# Supplementary Note: Mutational Analysis of a Minibinder to a Parabacteroides SAM-like Integrase Domain

The surface covered by the binder is a helical face of a phage integrase SAM-like domain-containing protein from Parabacteroides. It is rich in positive charge: target residues Arg14, Arg37, Arg49 and Arg52 lie on helices there, with Arg29 in a nearby loop. Between the charges are less polar patches, notably Val44 and Ala34, and an aromatic pair, Phe89 and Tyr90. All binding effects described here are predictions, and the structures are computed models; nothing was measured.

Target sequence: MMDIEFKQIYPPLRDCVNRLIERKIQAGRDRTAANYRSAWNKFVAYKGRKVRELTIADLTAGLVQEFVMWLLQDKKSRNDELSPGSQDFYLRNLKAIYNNIKKDLHYHDPAGNPFEGLHITVPSTRKRALPERDIKRLARLRPV

The binder is a 64-residue minibinder. Its long, acidic and proline-rich N-terminal loop ran along the target, with Pro19 and Pro20 against the aromatic pair. Its third helix placed Asp50, Asp54 and Asp57 among the target's arginines.

Starting binder sequence: SSSSSSDDDDDDDDPPDPPPPPDKDDPAFQYLAKKFPGLPDSEINLIDYDEVYDLIDAEEAAAQ

The two are predicted to dock like this:
Amino acid sequence: MMDIEFKQIYPPLRDCVNRLIERKIQAGRDRTAANYRSAWNKFVAYKGRKVRELTIADLTAGLVQEFVMWLLQDKKSRNDELSPGSQDFYLRNLKAIYNNIKKDLHYHDPAGNPFEGLHITVPSTRKRALPERDIKRLARLRPV
Amino acid sequence: SSSSSSDDDDDDDDPPDPPPPPDKDDPAFQYLAKKFPGLPDSEINLIDYDEVYDLIDAEEAAAQ
């Protein structure tokens, strides 16, 4: 029986994530579900077994920032070098996961959205969709 | 496959970039690749790695 009758305990975050992904699958949104799962799996790789102890309230800006730093430090396994596009993929999908679960739970983040409060420079430009340097490089004939 | 109008996530308009390749150093990936040879990366990406870690631990316990 619950001993904490007053305390609103959010469900385990991984259960919320799994329900969200299942909802996307049942809605026929297989690409979205795969993207969410891939991003969540990467976060699980970062967090390890302690991921089961998390709720949405634990997904703070500090934790997200540490995950971002972990992603950027792909130094131990160079066989899978994390590209800037991969980093953006994980963060964009984790943010979508967070926003969906926040709505599902009616959660109010007390310090604001943890994915919007990052002071780590995350490439916000689509890597392939913004090749301005390719054009300028070809136009190296003009003084830069 | 029942469609629901309560789907309020519109993050699947054009297909976004595909997922990055699975992390080959992840124990969950290695377990799945060994246990299910030929399982494509697209299927591995759909599997909950936290559950794979449970399977790994259970097999280690059974082998003890």

Each design below was compared with the best design so far, which at first was this starting binder.

## 1. Proline 19 to serine, aspartate 25 to methionine, tyrosine 49 to isoleucine, tyrosine 53 to histidine

Four mutations were made together. In the N-terminal loop, Pro19 packed on the target's Ser38 and Phe89, while Asp25 had no steady contact. On helix 3, Tyr49 packed on target Asn41 and hydrogen-bonded to it through its backbone, and Tyr53 packed on target Val44.

The affinity of this variant for the target was estimated to be close to that of the starting binder, which remained the best design so far. Ser19 gained hydrogen bonds to target Ala34 (at its backbone) and Asn35, Met25 settled on Arg78, and Ile49 reached Val44 and Ala45. His53 moved to Arg49, however, and the binder's Asp12 lost its salt bridge with target Arg29. Gains and losses may simply have offset each other.

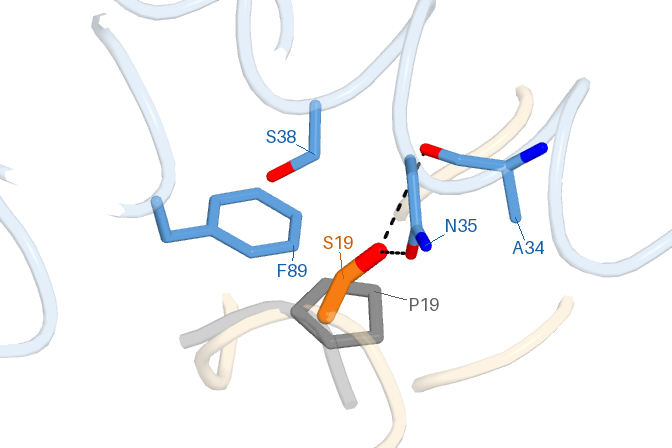
Close-up of proline 19 to serine, with the old side chain in gray, the new one in orange and target residues Ala34, Asn35, Ser38 and Phe89 in blue. Each close-up shows one of several predicted models, with close polar atoms joined by dashes; some don't hold up in repeat predictions, and the text doesn't count them.

## 2. Serine 2 to proline, aspartate 48 to proline

Ser2, near the start of the loop, touched nothing steadily. Asp48, in the loop just before helix 3, hydrogen-bonded to target Asn18 and both packed on and formed a salt bridge with target Arg37.

Per the model, this pair of mutations probably boosted affinity for the target, and both were carried forward. Pro48 kept only the packing on Arg37, Pro2 still touched nothing, and Asp12 again lost target Arg29. The contacts therefore do not explain the gain. Proline's rigidity may have helped the loop hold its shape, but the two mutations were not separated.

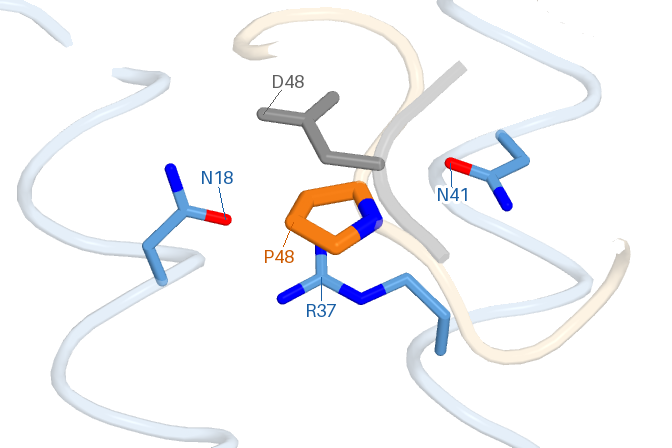
Close-up of aspartate 48 to proline, with target residues Asn18, Arg37 and Asn41.

## 3. Aspartate 17 to tryptophan, proline 21 to aspartate, isoleucine 56 to glutamate, aspartate 57 to tyrosine

Three of these positions had only slight contacts: Asp17 with target Asn35 and Phe89, Pro21 with Tyr90, and Ile56 with Arg49. The fourth, Asp57 on helix 3, formed salt bridges with target Arg49 and Arg52.

Binding-wise, the combined variant was predicted to be impaired, and none of its mutations was kept. Trp17 packed on target Arg31, Asp21 still only grazed Tyr90, and Glu56 had no steady contact. Tyr57 packed on Arg49 but, being uncharged, could not replace the salt bridges. That loss may have contributed, though four changes were made at once.

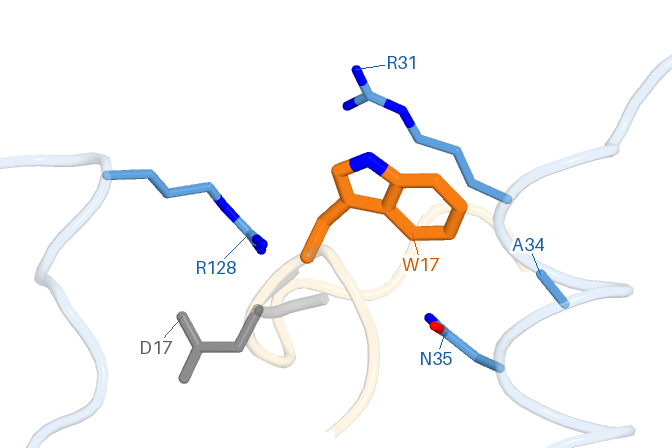
Close-up of aspartate 17 to tryptophan, with target residues Arg31, Ala34, Asn35 and Arg128.

## 4. Asparagine 45 to tyrosine

Asn45, on helix 2 of the binder, hydrogen-bonded through its backbone to target Asn41.

The model expected this mutation to render the binder less sticky toward the target, so Asn45 was retained. Tyr45 kept the backbone hydrogen bond, but Pro19 of the binder lost its packing on target Phe89. A plausible reason is size: the bulkier aromatic ring may have fitted poorly where a small polar side chain had sat.

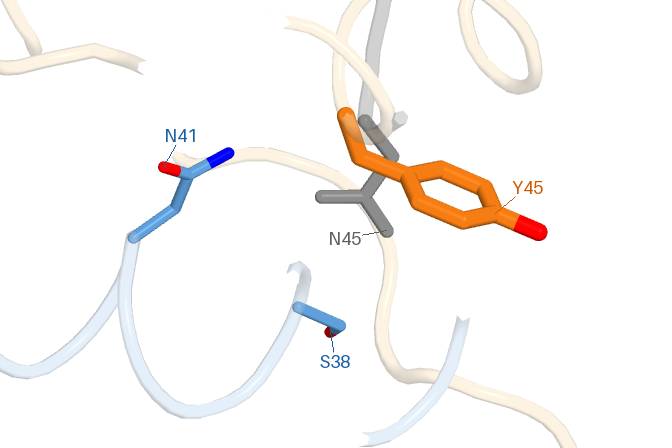
Close-up of asparagine 45 to tyrosine, with target residues Ser38 and Asn41.

## 5. Proline 48 to glutamine

Pro48, introduced earlier, packed on target Arg37 and made no other steady contact.

The affinity of the glutamine variant was estimated to be far lower than that of the best design so far, and Pro48 stayed. Gln48 still packed on Arg37 and added hydrogen bonds to it and to the backbone of target Arg14. More contacts thus accompanied a much poorer prediction. The cost of fixing a flexible, polar side chain may have outweighed the new bonds.

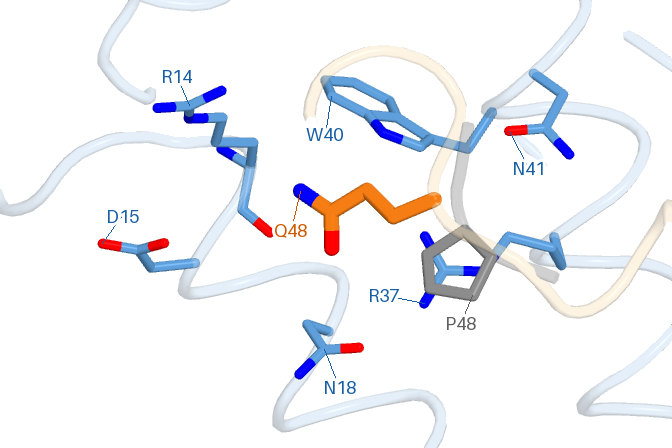
Close-up of proline 48 to glutamine, with target residues Arg14, Asp15, Asn18, Arg37, Trp40 and Asn41.

## 6. Proline 19 to valine, proline 48 to asparagine

Two loop prolines were replaced together: Pro19, which packed on target Ser38 and Phe89, and Pro48, which packed on target Arg37.

Per the model, the double mutation probably lowered affinity for the target, and it was not adopted. Val19 kept Phe89 but lost Ser38. Asn48 kept Arg37 and gained a hydrogen bond to Asn18, while the binder's Leu46 gained a backbone hydrogen bond to Arg37. The loss of either rigid proline could be responsible, and this design cannot say which.

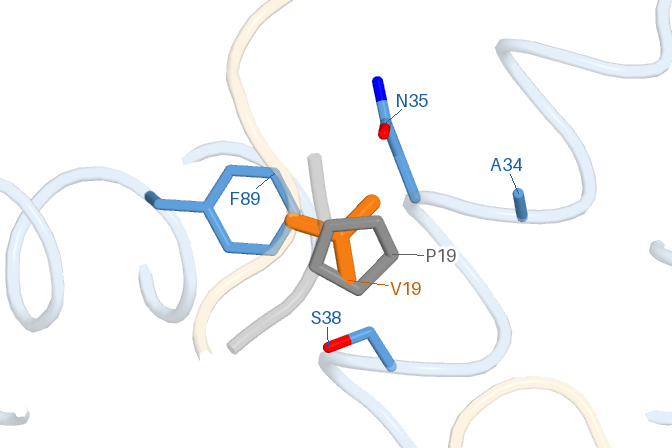
Close-up of proline 19 to valine, with target residues Ala34, Asn35, Ser38 and Phe89.

## 7. Aspartate 8 to glycine, aspartate 11 to phenylalanine, tyrosine 49 to leucine, isoleucine 56 to glutamate

Asp8 and Asp11, in the N-terminal loop, had no steady contact. On helix 3, Tyr49 packed on and hydrogen-bonded through its backbone to target Asn41, and Ile56 lightly touched target Arg49.

Binding-wise, this variant was predicted to be impaired, and the best design so far stood. Yet Leu49 kept its contacts with Asn41 and added Val44 and Ala45, and Glu56 formed a salt bridge with Arg49. Phe11 only brushed Arg29, and Gly8 touched nothing. The local contacts do not account for the result; removing two acidic residues from a loop facing a positively charged target is one possible cause.

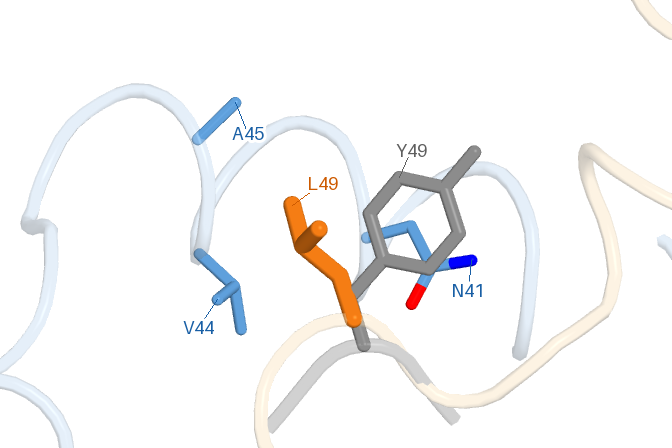
Close-up of tyrosine 49 to leucine, with target residues Asn41, Val44 and Ala45.

## 8. Aspartate 13 to serine, proline 20 to serine, glutamate 51 to valine, aspartate 54 to histidine

Pro20, in the loop, packed on target Ser86, Phe89 and Tyr90. Asp54, on helix 3, formed a salt bridge with target Arg14. Asp13 had no steady contact, and Glu51 made only a slight one with target Asn18.

The model judged the combined mutations to render the binder much less sticky toward the target, and all four were dropped. Ser20 hydrogen-bonded to Ser38 and Tyr90 but no longer packed on Ser86 or Phe89. His54 and Val51 had no steady contact, and Ser13 barely reached Arg31. The removal of three acidic residues, one of them in a salt bridge, probably mattered, but the shares cannot be divided.

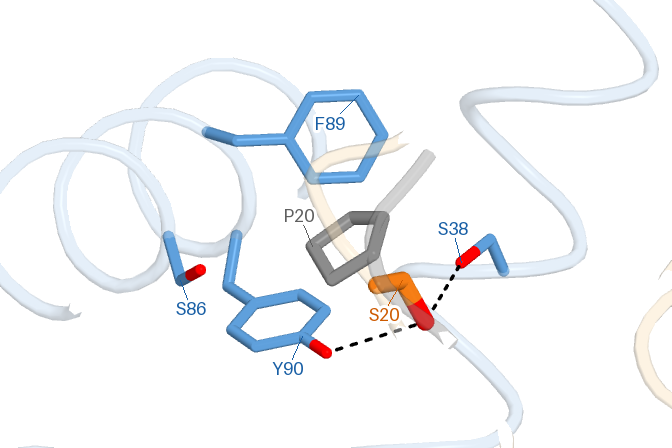
Close-up of proline 20 to serine, with target residues Ser38, Ser86, Phe89 and Tyr90.

## 9. Aspartate 50 to tyrosine

Asp50, near the start of helix 3, packed on target Arg14 and Val44.

The affinity of the tyrosine variant was estimated to be far lower than that of the best design so far, so Asp50 was kept. Tyr50 in fact touched more of the target, packing on Arg14, Val44, Val51 and Arg52 and hydrogen-bonding to both arginines. What it lacked was the negative charge, which may be worth more than extra contact among arginines.

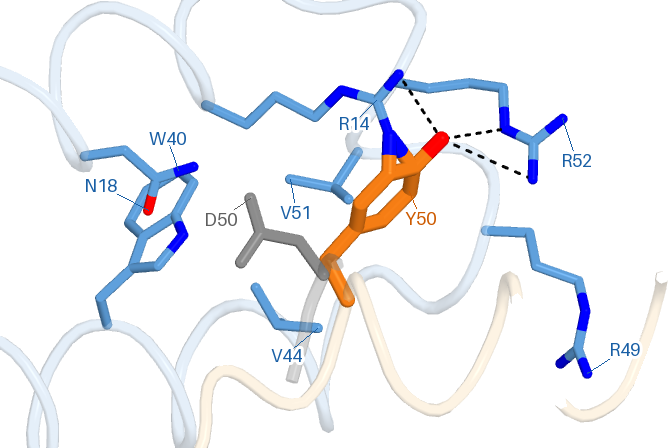
Close-up of aspartate 50 to tyrosine, with target residues Arg14, Asn18, Trp40, Val44, Arg49, Val51 and Arg52.

## 10. Serine 5 to glutamate, aspartate 10 to asparagine, leucine 46 to tyrosine, aspartate 50 to glutamate

Ser5 and Asp10, in the N-terminal loop, had no steady contact. Leu46, at the end of helix 2, packed on target Ala34, and Asp50 packed on target Arg14 and Val44.

Per the model, this combination probably lowered affinity for the target, and it was set aside. Tyr46 still packed on Ala34, and the two loop changes made no contact. Glu50 kept Val44 and hydrogen-bonded to Trp40 but lost Arg14, and Asn45 lost its backbone bond to Asn41. Glutamate keeps the charge on a longer side chain, which may suit this spot less well, though the effect was not isolated.

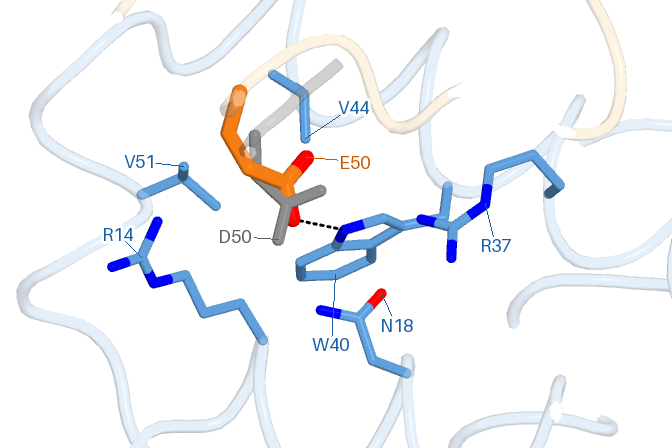
Close-up of aspartate 50 to glutamate, with target residues Arg14, Asn18, Arg37, Trp40, Val44 and Val51.

## 11. Proline 48 to asparagine

Here the asparagine at position 48 was tested alone. Pro48 packed on target Arg37.

Binding-wise, the single mutant was predicted to be impaired, and Pro48 remained. Asn48 still packed on Arg37 and hydrogen-bonded to both Arg37 and Asn18. As with glutamine, added polar contacts did not compensate for losing proline, which is consistent with a benefit from rigidity. The result also shows that this change alone could account for the direction of the earlier double mutant, leaving valine 19 unjudged.

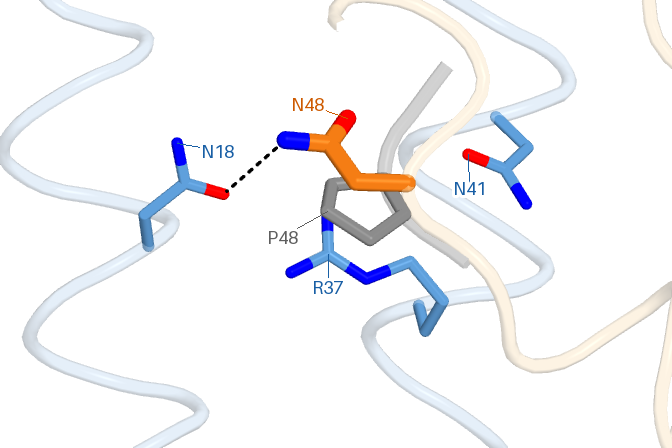
Close-up of proline 48 to asparagine, with target residues Asn18, Arg37 and Asn41.

## 12. Tyrosine 53 to phenylalanine

Tyr53, in the middle of helix 3, packed on target Val44, Gly48 and Arg49.

The model expected this mutation to render the binder stickier toward the target, and Phe53 was carried forward. Phe53 kept all three contacts and added Arg52. Nearby, Tyr49 packed on Val44, and Asp50 gained hydrogen bonds to Arg14 (through its backbone) and Trp40. Losing the polar hydroxyl probably suited a position that works by packing.

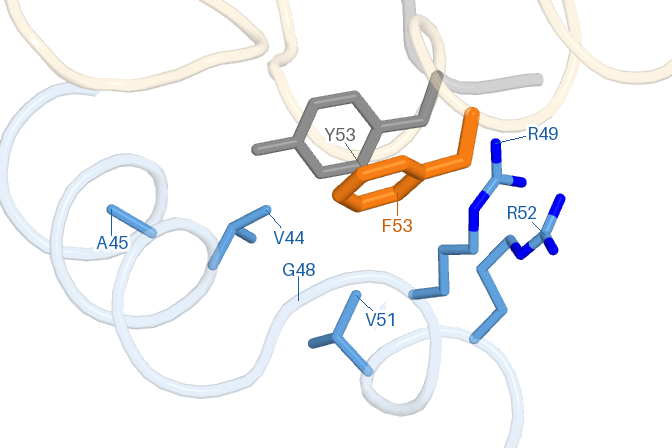
Close-up of tyrosine 53 to phenylalanine, with target residues Val44, Ala45, Gly48, Arg49, Val51 and Arg52.

## 13. Proline 18 to lysine

Pro18, in the N-terminal loop beside the two packing prolines, had no steady contact with the target.

The affinity of the lysine variant was estimated to be close to that of the best design so far, and the mutation was not adopted. Lys18 came only loosely near target Asn35 and Phe89, while Asp50 gained a hydrogen bond to Asn18. So slight a contact gives little reason to expect a change.

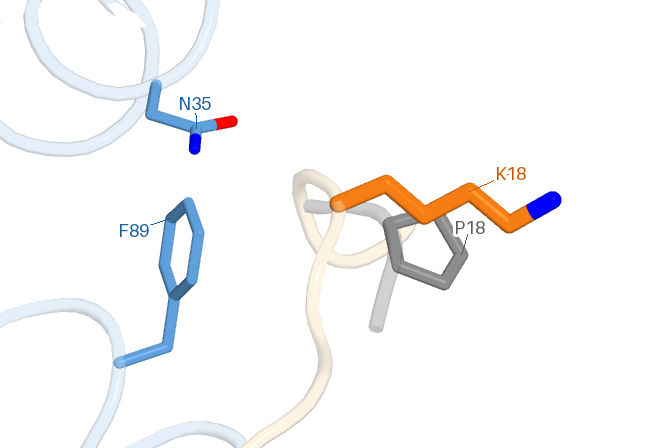
Close-up of proline 18 to lysine, with target residues Asn35 and Phe89.

## 14. Aspartate 12 to glycine, aspartate 17 to glutamate, lysine 34 to arginine, isoleucine 56 to leucine

Asp12, in the loop, barely met target Arg29, and Ile56, on helix 3, barely met target Arg49. Asp17, in the loop, and Lys34, on helix 1, had no steady contact.

Per the model, the four mutations together probably boosted affinity for the target, and all were carried forward. Glu17 came lightly near Arg31, Asn35, Phe89 and Arg92, Leu56 kept its slight touch on Arg49, and Gly12 and Arg34 touched nothing. Asp50 lost its backbone bond to Arg14 and a salt bridge with Arg37. Glu17's charge near two arginines may have helped, but no single mutation can be credited.

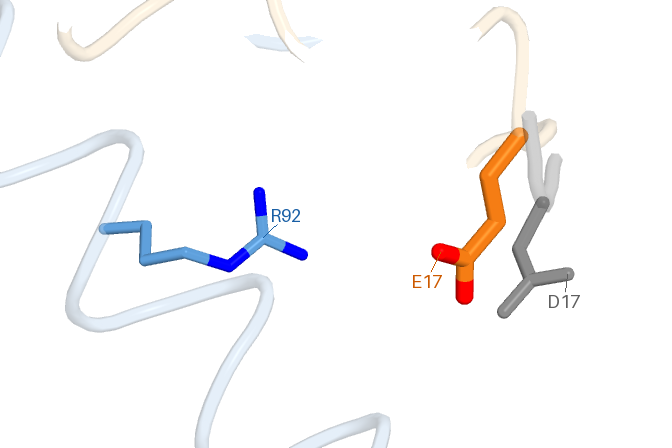
Close-up of aspartate 17 to glutamate, with target residue Arg92.

## 15. Phenylalanine 53 to methionine

Phe53 packed on target Val44, Gly48, Arg49 and Arg52 and hydrogen-bonded through its backbone to Arg52.

Binding-wise, the methionine variant was predicted to be severely impaired, and Phe53 was kept. Met53 only skimmed Val44, Gly48 and Arg49 and lost Arg52 altogether. Asp50 regained a salt bridge with Arg37, but Asn45 lost its hydrogen bond to Asn41. Methionine is nonpolar too, so the flat aromatic ring itself seems to matter here.

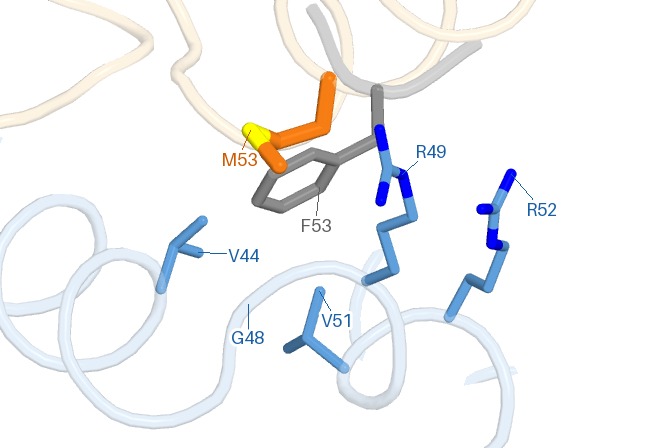
Close-up of phenylalanine 53 to methionine, with target residues Val44, Gly48, Arg49, Val51 and Arg52.

## 16. Serine 1 to glycine

Ser1, the first residue of the N-terminal loop, had no steady contact with the target.

The model expected this mutation to render the binder no more or less sticky toward the target, and Ser1 was kept. Gly1 made no steady contact either, which fits a position away from the interface.

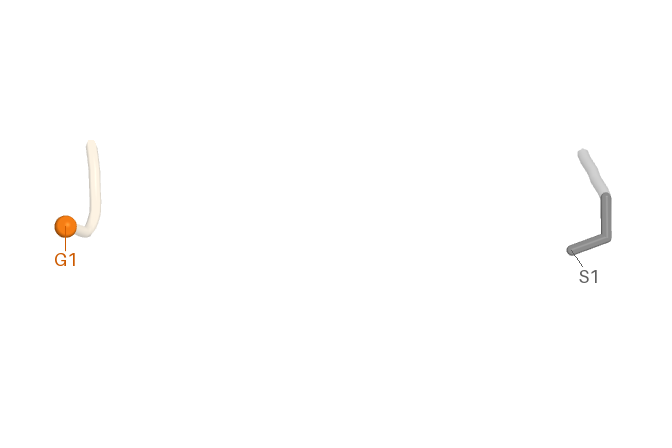
Close-up of serine 1 to glycine, with the old binder laid onto the new pose and no target residue near enough to be drawn.

## The final design and what this target wants

The best design overall combined serine 2 to proline, aspartate 48 to proline, tyrosine 53 to phenylalanine, aspartate 12 to glycine, aspartate 17 to glutamate, lysine 34 to arginine and isoleucine 56 to leucine. It was predicted to bind far better than the starting binder, and the model was confident in its interface.

Final binder sequence: SPSSSSDDDDDGDDPPEPPPPPDKDDPAFQYLARKFPGLPDSEINLIPYDEVFDLLDAEEAAAQ

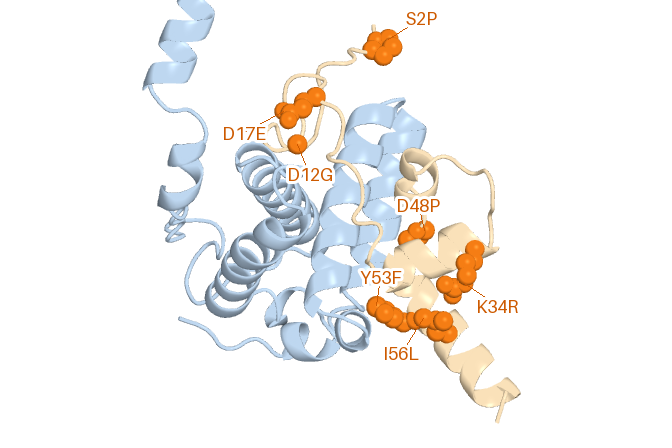
The whole final complex, with the target in pale blue, the binder in pale orange and the side chains that differ from the start as orange spheres.

The predictions favor a binder whose third helix carries both an aromatic anchor and acidic residues. Position 53 is the clearest case: phenylalanine, packed on target Val44, Gly48, Arg49 and Arg52, was preferred to tyrosine and strongly preferred to methionine. Position 50 favors aspartate beside Arg14; tyrosine was much worse despite wider contact, and glutamate appeared only in a weaker combination. Aspartates 54 and 57 face target arginines, and designs that replaced either with an uncharged or weakly basic residue fared worse, though always alongside other changes.

Position 48 favors proline against Arg37. Asparagine and glutamine each lowered the prediction on their own while adding hydrogen bonds, so contacts gained there are a poor guide. Position 45 favors asparagine over bulky tyrosine. In the loop, prolines 19 and 20 pack near Phe89, and keeping them is the cautious choice, although neither was tested alone.

The main things to avoid are losing acidic charge opposite the arginines, placing flexible polar side chains at position 48, and giving up the aromatic ring at position 53. Position 49 remains open, and positions 1 and 18 appear tolerant of the single changes tried.